The target is a cupin type-2 domain-containing protein, a member of a family built around a small β-barrel. The site is a patch of strands and loops where leucine, proline and valine side chains lie among glutamates.

Target sequence: MRVTRISQAEPFSPVGHEGVGPVRLQGGALTPTSDFTVALSHYLPGAEAQLAPQEAETVYVVLSGELTMSSEGTDEVLTALDSVHFTVGTLRTVTNTTTLPASMLVIRATS

The starting binder is an antibody Fv: VH: QITLKESGPTLVKPTQTLTLTCTFSGFSLSTEGVVVSWIRQPPGKALEWLASILASDYTSYNPSLKSRLTVTKDTSKNQVVLTMTNMDPVDTATYYCARWLRGAFDYWGQGTLVTVSS VL: DIQMTQSPSSLSTSVGDRVTITCRASQDISGYLAWYQQKPGKAPKLLIYDASKLQSGVASRFSGSGSGTDFTFTISSLQPEDVATYFCQQGRITPYTFGQGTKLEIK

This is the structural model for those sequences.
């Protein structure tokens, strides 16, 4: 059993994200995993994950606030406990179009 | 400064396999979110996207050509390789490699004309 | 597949004129449209991305607008060096698709 305390979670800086503050919960160097990684991402008002393909199979779970997910010609607004699944290679954006912060979990396959 | 350059044969016979190499500099394929793509342009016709390869080695292909295409990469040499089987005269085109970023191809190689004839 | 239809297919006009080229997508691509310039024997050059954003190093006389399915590319004052073929490309949904191009000439 390996625990990450949120106060000690390691931040990282993904390419193509503006106004987004992600931290690694599981699957980083201090918490190696074999099949998936977990990050917590904070989205400031106006924040964006820019259009990019998913590098691996990915699930987002919104924890707080409101986030707009766009993929394959479809837009969906997600709020707390809503989730979305992406296959590898799927193009997506994530935007916070509101005046309040939002947060979500990012669960990603490792291969 | 970001550059890409295509290399390989300029003449192939029908049914042969085409192998093209894209050599690039100024960016790395090991970086998450970096995408290199192959695009072709038949003489006097529109550009056609062929394939893309991601940092994770995932490849995507134009469905109309998927059975004939393979893309691989060699990160240590800054190279991406396109293989296209069973070439036909209709495949005569200029072949480009390009970097994809946020829905657009922001840097292109000079292109190489590949002629398919007997 | 998303079809990209440009209009006109060719255009001949004078130095200093305003040039307008349109591009229509067969389905909603939001704002993920790019405009390219291609001179004979050369690779395409990205001018506009995200429908309206100017690529670094591109002259300010080039602009783009639109969203959804209908997009416009404008040269505010045509210069001699702008003789080229211009085409649009959608980047929202694979396969990425390109317009057939608009050949621009000077009278």
């Amino acid at each position: 059993m390996r625990v990450t305390r949120i106060s000690q979670a390691e931040p990282f800086s993904p390419v193509g994200h503006e106004g987004v503050g992600p931290v690694r919960l599981q699957g980083g160097a201090l918490t190696p995993t074999s099949d998936f990684t977990v990050a917590l991402s904070h989205y400031l008002p106006g924040a964006e994950a820019q259009l990019a393909p998913q590098e691996a199979e990915t699930v987002y779970v919104v924890l707080s606030g409101e986030l707009t997910m766009s993929s394959e010609g479809t837009d969906e607004v997600l709020t707390a406990l809503d989730s979305v699944h992406f296959t590898v290679g799927t193009l997506r954006t994530v935007t916070n179009t509101t005046t309040l912060p939002a947060s979500m979990l990012v669960i990603r396959a490792t291969s | 400064q970001i550059t890409l350059k295509e290399s390989g044969p300029t003449l192939v016979k029908p049914t042969q396999t085409l192998t093209l190499t894209c050599t690039f500099s100024g960016f790395s394929l090991s970086t998450e979110g970096v995408v290199v793509s192959w695009i072709r342009q038949p003489p006097g016709k529109a550009l056609e996207w062929l394939a893309s390869i991601l940092a994770s080695d995932y490849t995507s292909y134009n469905p109309s050509l998927k059975s004939r295409l393979t893309v691989t990469k060699d990160t240590s040499k800054n190279q991406v390789v396109l293989t296209m089987t069973n070439m036909d005269p209709v495949d005569t085109a200029t072949y480009y490699c390009a970097r994809w970023l946020r829905g657009a191809f922001d840097y292109w190689g000079q292109g190489t004309l590949v002629t398919v004839s007997s | 597949d998303i079809q990209m239809t440009q209009s006109p297919s060719s255009l001949s006009t004078s130095v200093g004129d305003r040039v307008t080229i349109t591009c229509r997508a067969s389905q909603d691509i939001s704002g993920y449209l790019a405009w390219y310039q291609q001179k004979p024997g050369k690779a395409p050059k990205l001018l506009i991305y995200d429908a309206s954003k100017l690529q670094s190093g591109v002259a300010s006389r080039f602009s783009g607008s639109g969203s959804g399915t209908d997009f416009t590319f404008t040269i505010s004052s045509l210069q001699p060096e702008d003789v080229a073929t211009y085409f649009c490309q959608q980047g929202r949904i694979t396969p990425y698709t390109f317009g057939q191009g608009t050949k621009l000439e000077i009278k």

Binder residues are marked VH or VL and numbered sequentially along each chain, not by an antibody scheme. All structures and binding effects described here come from computational prediction rather than experiment. Each round is built on the running best and compared with it.

Q: Is the VH p.Trp100Ser variant a weaker or stronger partner for the target?

A: Far weaker, by prediction. In CDR-H3, Trp100 rests against target Leu51, Ala52, Pro53 and Leu91. With serine, no reliable binding arrangement emerges, probably because a small polar side chain cannot cover this hydrophobic patch.

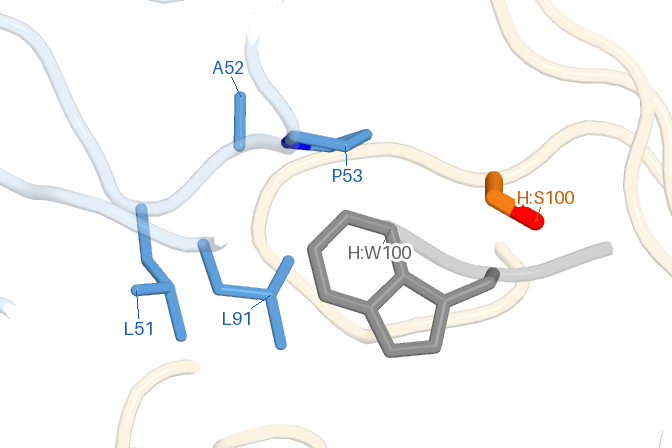
VH p.Trp100Ser, with the old side chain gray, the new one orange, and target Leu51, Ala52, Pro53 and Leu91 blue. Only one of the repeated predictions is pictured each time, with dashes for its possible hydrogen bonds; only those that persist from model to model count as bonds in the text.

Q: Does the VH p.Leu54Ile/p.Trp100Arg variant lose predicted affinity?

A: Yes, a large loss is predicted. Leu54 in CDR-H2 normally meets target Pro53 and Glu55, but this variant cannot be placed with confidence. Putting a charge where Trp100 covers nonpolar surface is a likely cause, though isoleucine may contribute.

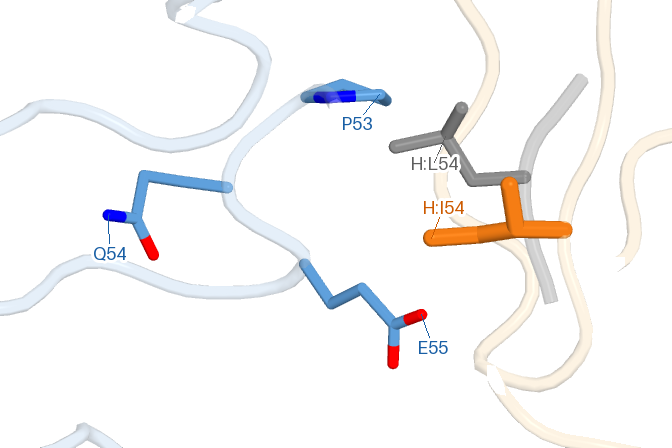
VH p.Leu54Ile beside target Pro53, Gln54 and Glu55.

Q: Does VH p.Leu54Tyr favour or disfavour binding?

A: It strongly disfavours modelled binding. Leucine's fit against target Pro53 and Glu55 gives way to an uncertain pose, even with VH Trp100 intact. The aromatic ring may be too bulky here.

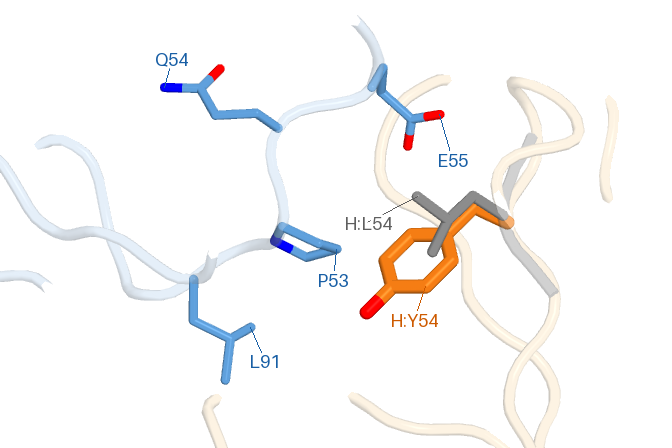
VH p.Leu54Tyr laid onto the earlier pose, with target Pro53, Gln54, Glu55 and Leu91.

Q: Does VH p.Ala55Pro/VL p.Arg92Phe help or hurt?

A: It hurts predicted binding. Proline in CDR-H2 makes fuller contact with target Glu55, while phenylalanine in CDR-L3 trades a salt bridge to target Asp75 for packing against Glu72 and Gly73. VH Arg102 gains a hydrogen bond to target Gln50, and VL Tyr32 leaves target Thr93. The losses seem to outweigh the gains.

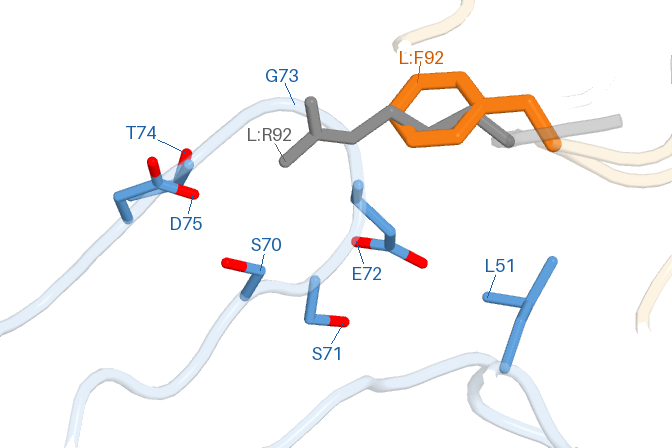
VL p.Arg92Phe with target Leu51 and the stretch from Ser70 to Asp75.

Q: Is the VH p.Val35Leu/VL p.Gly31Lys variant a weaker or stronger partner?

A: Stronger, the prediction suggests, and it becomes the running best. In CDR-H1, leucine keeps valine's contact with target Pro53 using a longer side chain. In CDR-L1, lysine forms a salt bridge to target Glu48, where glycine makes no lasting contact. Together they come out ahead even though VH Ser56 loses its hydrogen bonds to target Glu55.

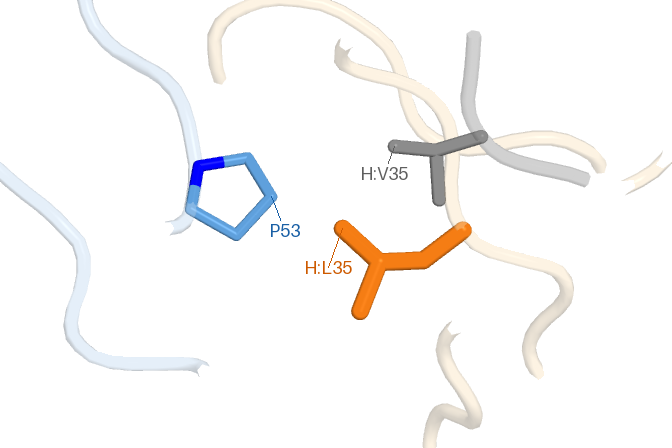
VH p.Val35Leu next to target Pro53.

Q: On this new background, does VH p.Trp100Ser cost predicted affinity?

A: Yes, computed affinity falls sharply. Serine holds none of tryptophan's contacts with target Leu51, Ala52, Pro53 and Leu91, and VL Ile93 slips off target Gly73. The two retained changes evidently cannot stand in for the ring.

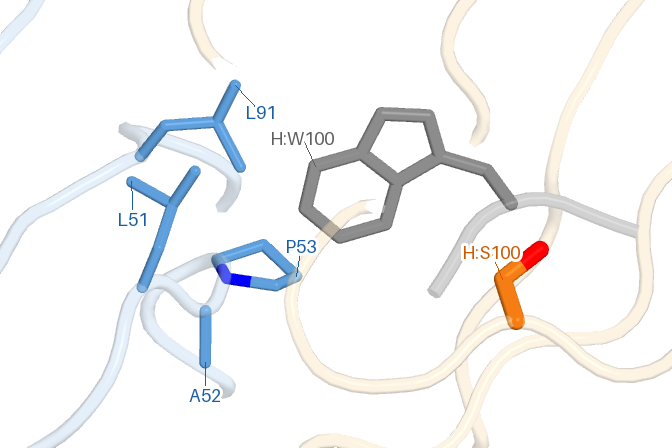
VH p.Trp100Ser facing target Leu51, Ala52, Pro53 and Leu91.

Q: Is binding favoured or disfavoured by VH p.Trp100Leu?

A: Disfavoured in the model, though less severely than with serine. Leucine is hydrophobic, yet it fails to settle on the patch that tryptophan covers. The reach and broad face of the indole ring probably matter too.

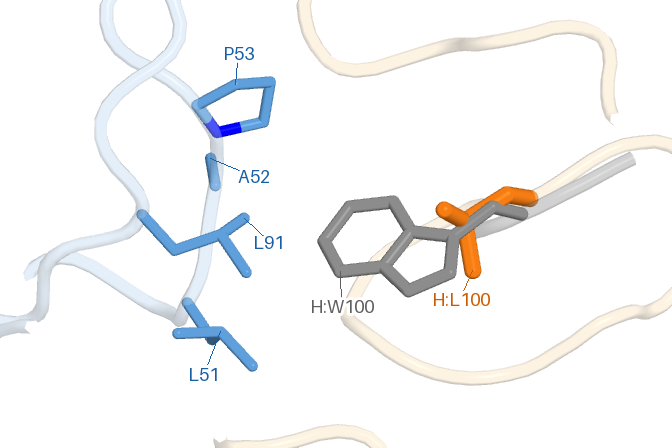
VH p.Trp100Leu with target Leu51, Ala52, Pro53 and Leu91.

Q: Does VL p.Tyr96Phe help or hurt?

A: It helps predicted binding and joins the running best. Either ring at this CDR-L3 position lies against target Leu91, so the contacts alone do not explain the gain. Removing the hydroxyl may avoid burying a polar group beside the leucine.

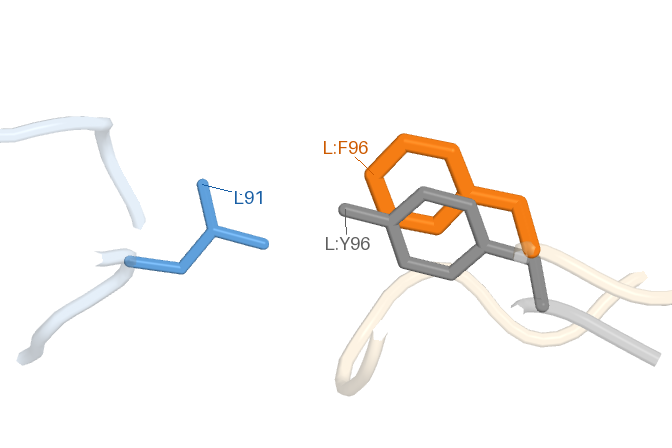
VL p.Tyr96Phe beside target Leu91.

Q: Does VH p.Gly103Glu/VL p.Ile93Leu make a weaker or stronger partner?

A: A much weaker one is predicted. Gly103 in CDR-H3 only grazes target Leu51. Glutamate packs there and hydrogen-bonds to the backbone, but brings its negative charge near target Glu48. VH Trp100 loses target Leu91, VH Arg102 loses target Gln50, and VL Leu93 keeps target Glu72 but not Gly73. Repulsion and crowding are plausible causes, though neither change is tested alone.

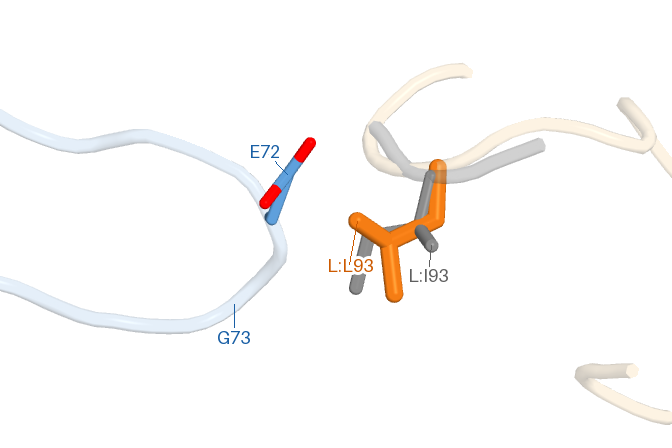
VL p.Ile93Leu near target Glu72 and Gly73.

Q: Does the VL p.Gly91Ala/p.Phe96Arg variant lose modelled affinity?

A: Yes, a loss is expected. Alanine, like glycine, merely brushes target Leu51 and Leu91, while arginine gives up most of phenylalanine's contact with target Leu91. VL Thr94 gains hydrogen bonds to target Glu72, and VL Arg92 loses one to target Ser70. Replacing a nonpolar ring with a charge may be the main cost.

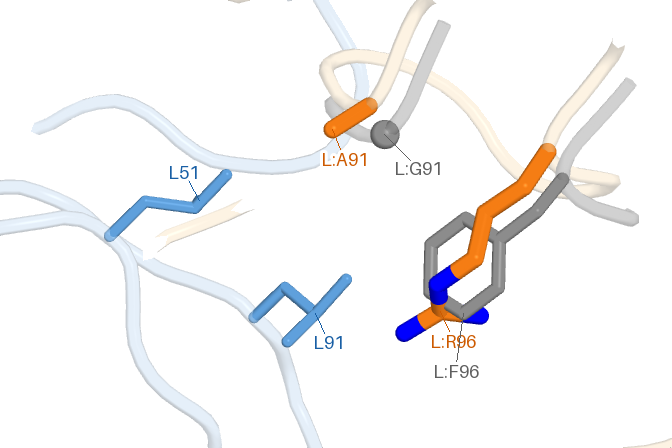
VL p.Gly91Ala/p.Phe96Arg with target Leu51 and Leu91.

Q: Does VL p.Tyr32Ile/p.Ile93Tyr favour or disfavour binding?

A: It disfavours predicted binding. Tyr32 in CDR-L1 spans target Leu51 and Thr93, whereas isoleucine reaches only Leu51. Tyrosine at VL 93 keeps the contacts with target Glu72 and Gly73. That points tentatively to the shorter side chain at VL 32.

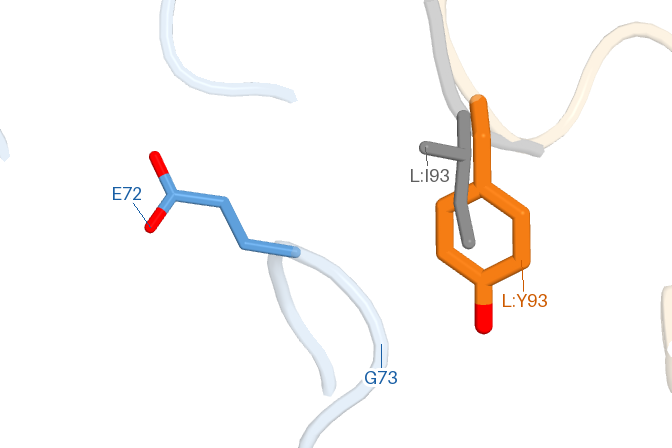
VL p.Ile93Tyr beside target Glu72 and Gly73.

Q: Does VH p.Ser60Tyr/VL p.Arg92Thr help or hurt?

A: It helps in the model, and both changes enter the running best. Ser60 in CDR-H2 has no stable target contact, but tyrosine lies against target Gly89 and hydrogen-bonds to its backbone. Threonine only skims target Leu51 and Leu91, giving up arginine's bonds to Ser70 and Asp75. Glycine leaves its backbone accessible, so the tyrosine contact plausibly pays for that loss, although the two effects are not separated.

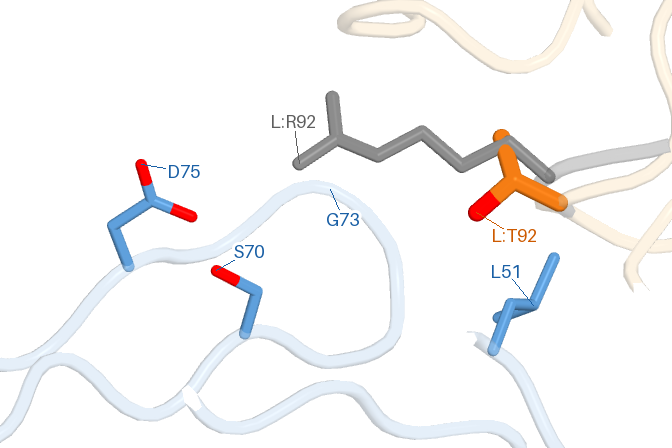
VL p.Arg92Thr with target Leu51, Ser70, Gly73 and Asp75.

Q: Is the VH p.Trp100Leu/VL p.Lys31Gly variant a weaker or stronger partner?

A: Far weaker, as computed. Tryptophan's hydrophobic contacts and lysine's salt bridge to target Glu48 both vanish, while VL Tyr32 gains a hydrogen bond to the backbone of target Leu51. The drop exceeds that for VH p.Trp100Leu alone, suggesting that the lysine matters, though the backgrounds differ.

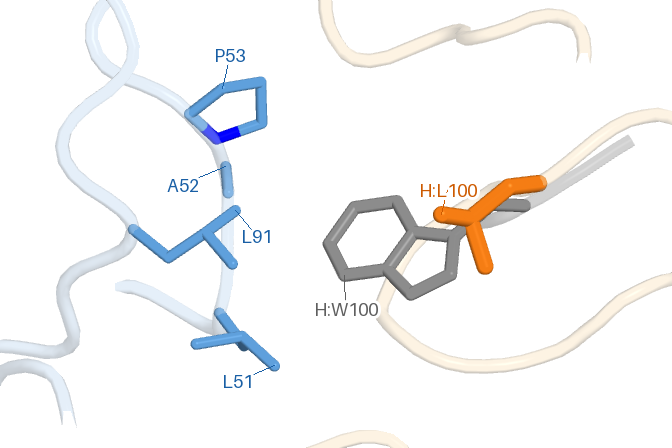
VH p.Trp100Leu facing target Leu51, Ala52, Pro53 and Leu91.

Q: Does the VH p.Glu32Asn variant lose predicted affinity?

A: No, computed affinity is about the same, and the running best keeps glutamate. This CDR-H1 residue forms a salt bridge with target Arg108 in the starting design, but by now only grazes target Val15 and Glu55. Asparagine does likewise, so little seems to be at stake.

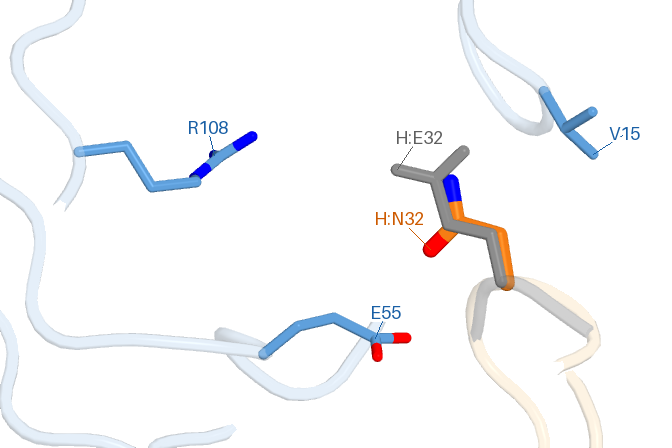
VH p.Glu32Asn with target Val15, Glu55 and Arg108.

Q: Does VL p.Ile93Arg favour or disfavour binding?

A: It is predicted to do neither, so isoleucine stays. Arginine holds on to target Glu72 but not Gly73, and VH Arg102 gains a hydrogen bond to target Gln50. No salt bridge appears with Glu72, a reminder that neighbouring opposite charges need not pair.

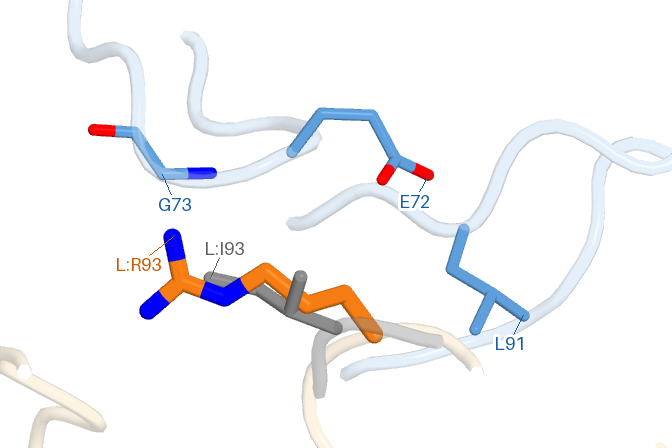
VL p.Ile93Arg near target Glu72, Gly73 and Leu91.

Q: Does VH p.Tyr60Leu/p.Arg102Asp help or hurt?

A: It hurts modelled binding. Leucine still touches target Gly89 but cannot make tyrosine's hydrogen bond. Aspartate in CDR-H3 keeps the contact with target Gln50 and bonds to the Leu51 backbone. CDR-H1 gains contacts with target Val15, Glu55 and Arg108, yet VH Gly33 loses its backbone hydrogen bond to Glu55. The lost bonds, or added negative charge at an acidic site, could be responsible.

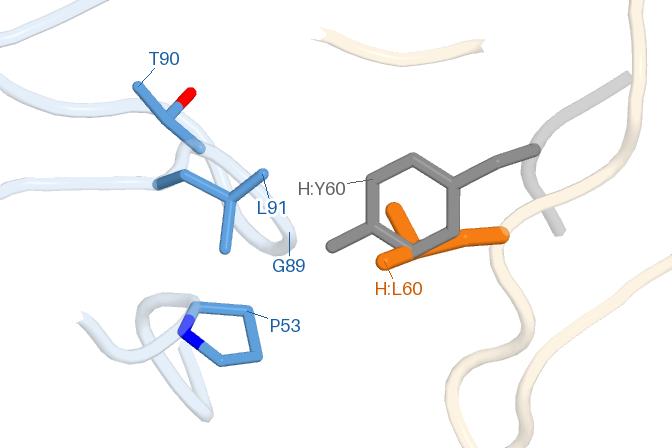
VH p.Tyr60Leu with target Pro53, Gly89, Thr90 and Leu91.

Q: Is the VH p.Tyr58Phe/VL p.Gly91Asn variant a weaker or stronger partner?

A: Weaker, the model suggests. Phenylalanine in CDR-H2 preserves packing against target Val88 and Gly89, and asparagine, like glycine, hardly meets target Leu51 and Leu91. VH Glu32 even regains target Glu55 and Arg108, and VL Tyr32 hydrogen-bonds to target Thr93. These contacts leave the decline unexplained.

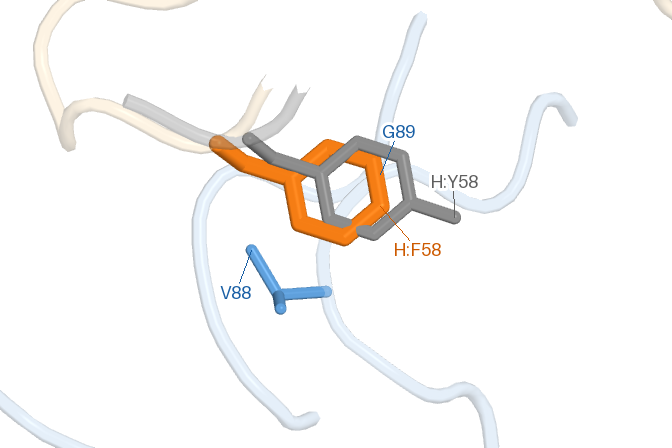
VH p.Tyr58Phe beside target Val88 and Gly89.

Q: Does the VL p.Gly91Ile variant lose predicted affinity?

A: Yes, the predicted loss is large. Isoleucine makes only the same glancing contact with target Leu51 and Leu91. VH Leu54 comes away from target Glu55, while VH Arg102 gains a hydrogen bond to target Gln50. The cost may be indirect: CDR-L3 could need glycine's small size or backbone freedom, which would also fit the alanine and asparagine rounds.

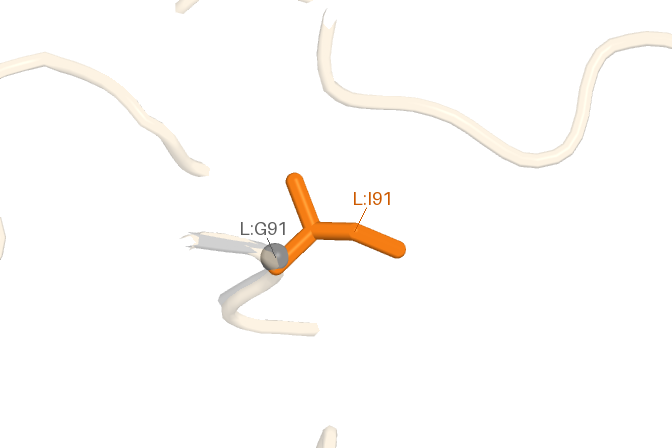
VL p.Gly91Ile, with no target residue near enough to be drawn.

The overall best carries VH p.Val35Leu/p.Ser60Tyr and VL p.Gly31Lys/p.Arg92Thr/p.Tyr96Phe. It is predicted to bind far better than the start, with a confidently modelled interface.

Final sequence: VH: QITLKESGPTLVKPTQTLTLTCTFSGFSLSTEGVLVSWIRQPPGKALEWLASILASDYTYYNPSLKSRLTVTKDTSKNQVVLTMTNMDPVDTATYYCARWLRGAFDYWGQGTLVTVSS VL: DIQMTQSPSSLSTSVGDRVTITCRASQDISKYLAWYQQKPGKAPKLLIYDASKLQSGVASRFSGSGSGTDFTFTISSLQPEDVATYFCQQGTITPFTFGQGTKLEIK

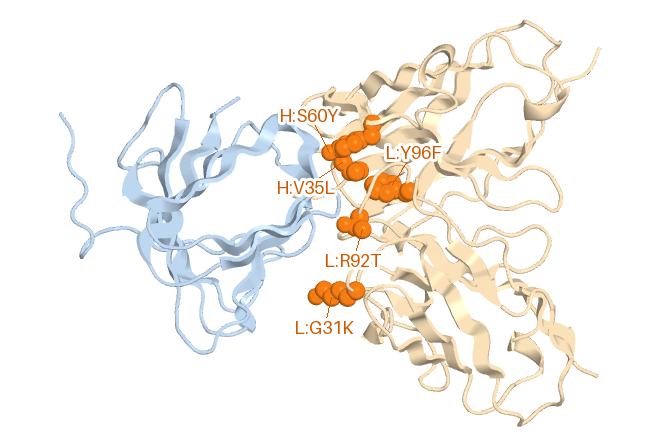
The final complex, with the target pale blue, the binder pale orange and side chains that differ from the start as orange spheres.

The predictions favour a binder that covers the target's hydrophobic centre of Leu51, Ala52, Pro53 and Leu91. Tryptophan at VH 100 is the clearest requirement, supported by leucines at VH 35 and 54, phenylalanine at VL 96 and tyrosine at VL 32.

Around that centre, they favour a positive side chain at VL 31 for target Glu48, and tyrosines at VH 58 and 60 by target Val88 and Gly89, with Tyr60 bonding to the backbone. Those preferences, like the ones at VH 35 and VL 32, rest on paired changes. VH 32 tolerates asparagine, and VL 93 tolerates arginine.

They argue against smaller or charged replacements for VH Trp100, tyrosine at VH 54 and anything larger than glycine at VL 91. Less certainly, they also disfavour a charge at VL 96 and acidic residues at VH 102 or 103.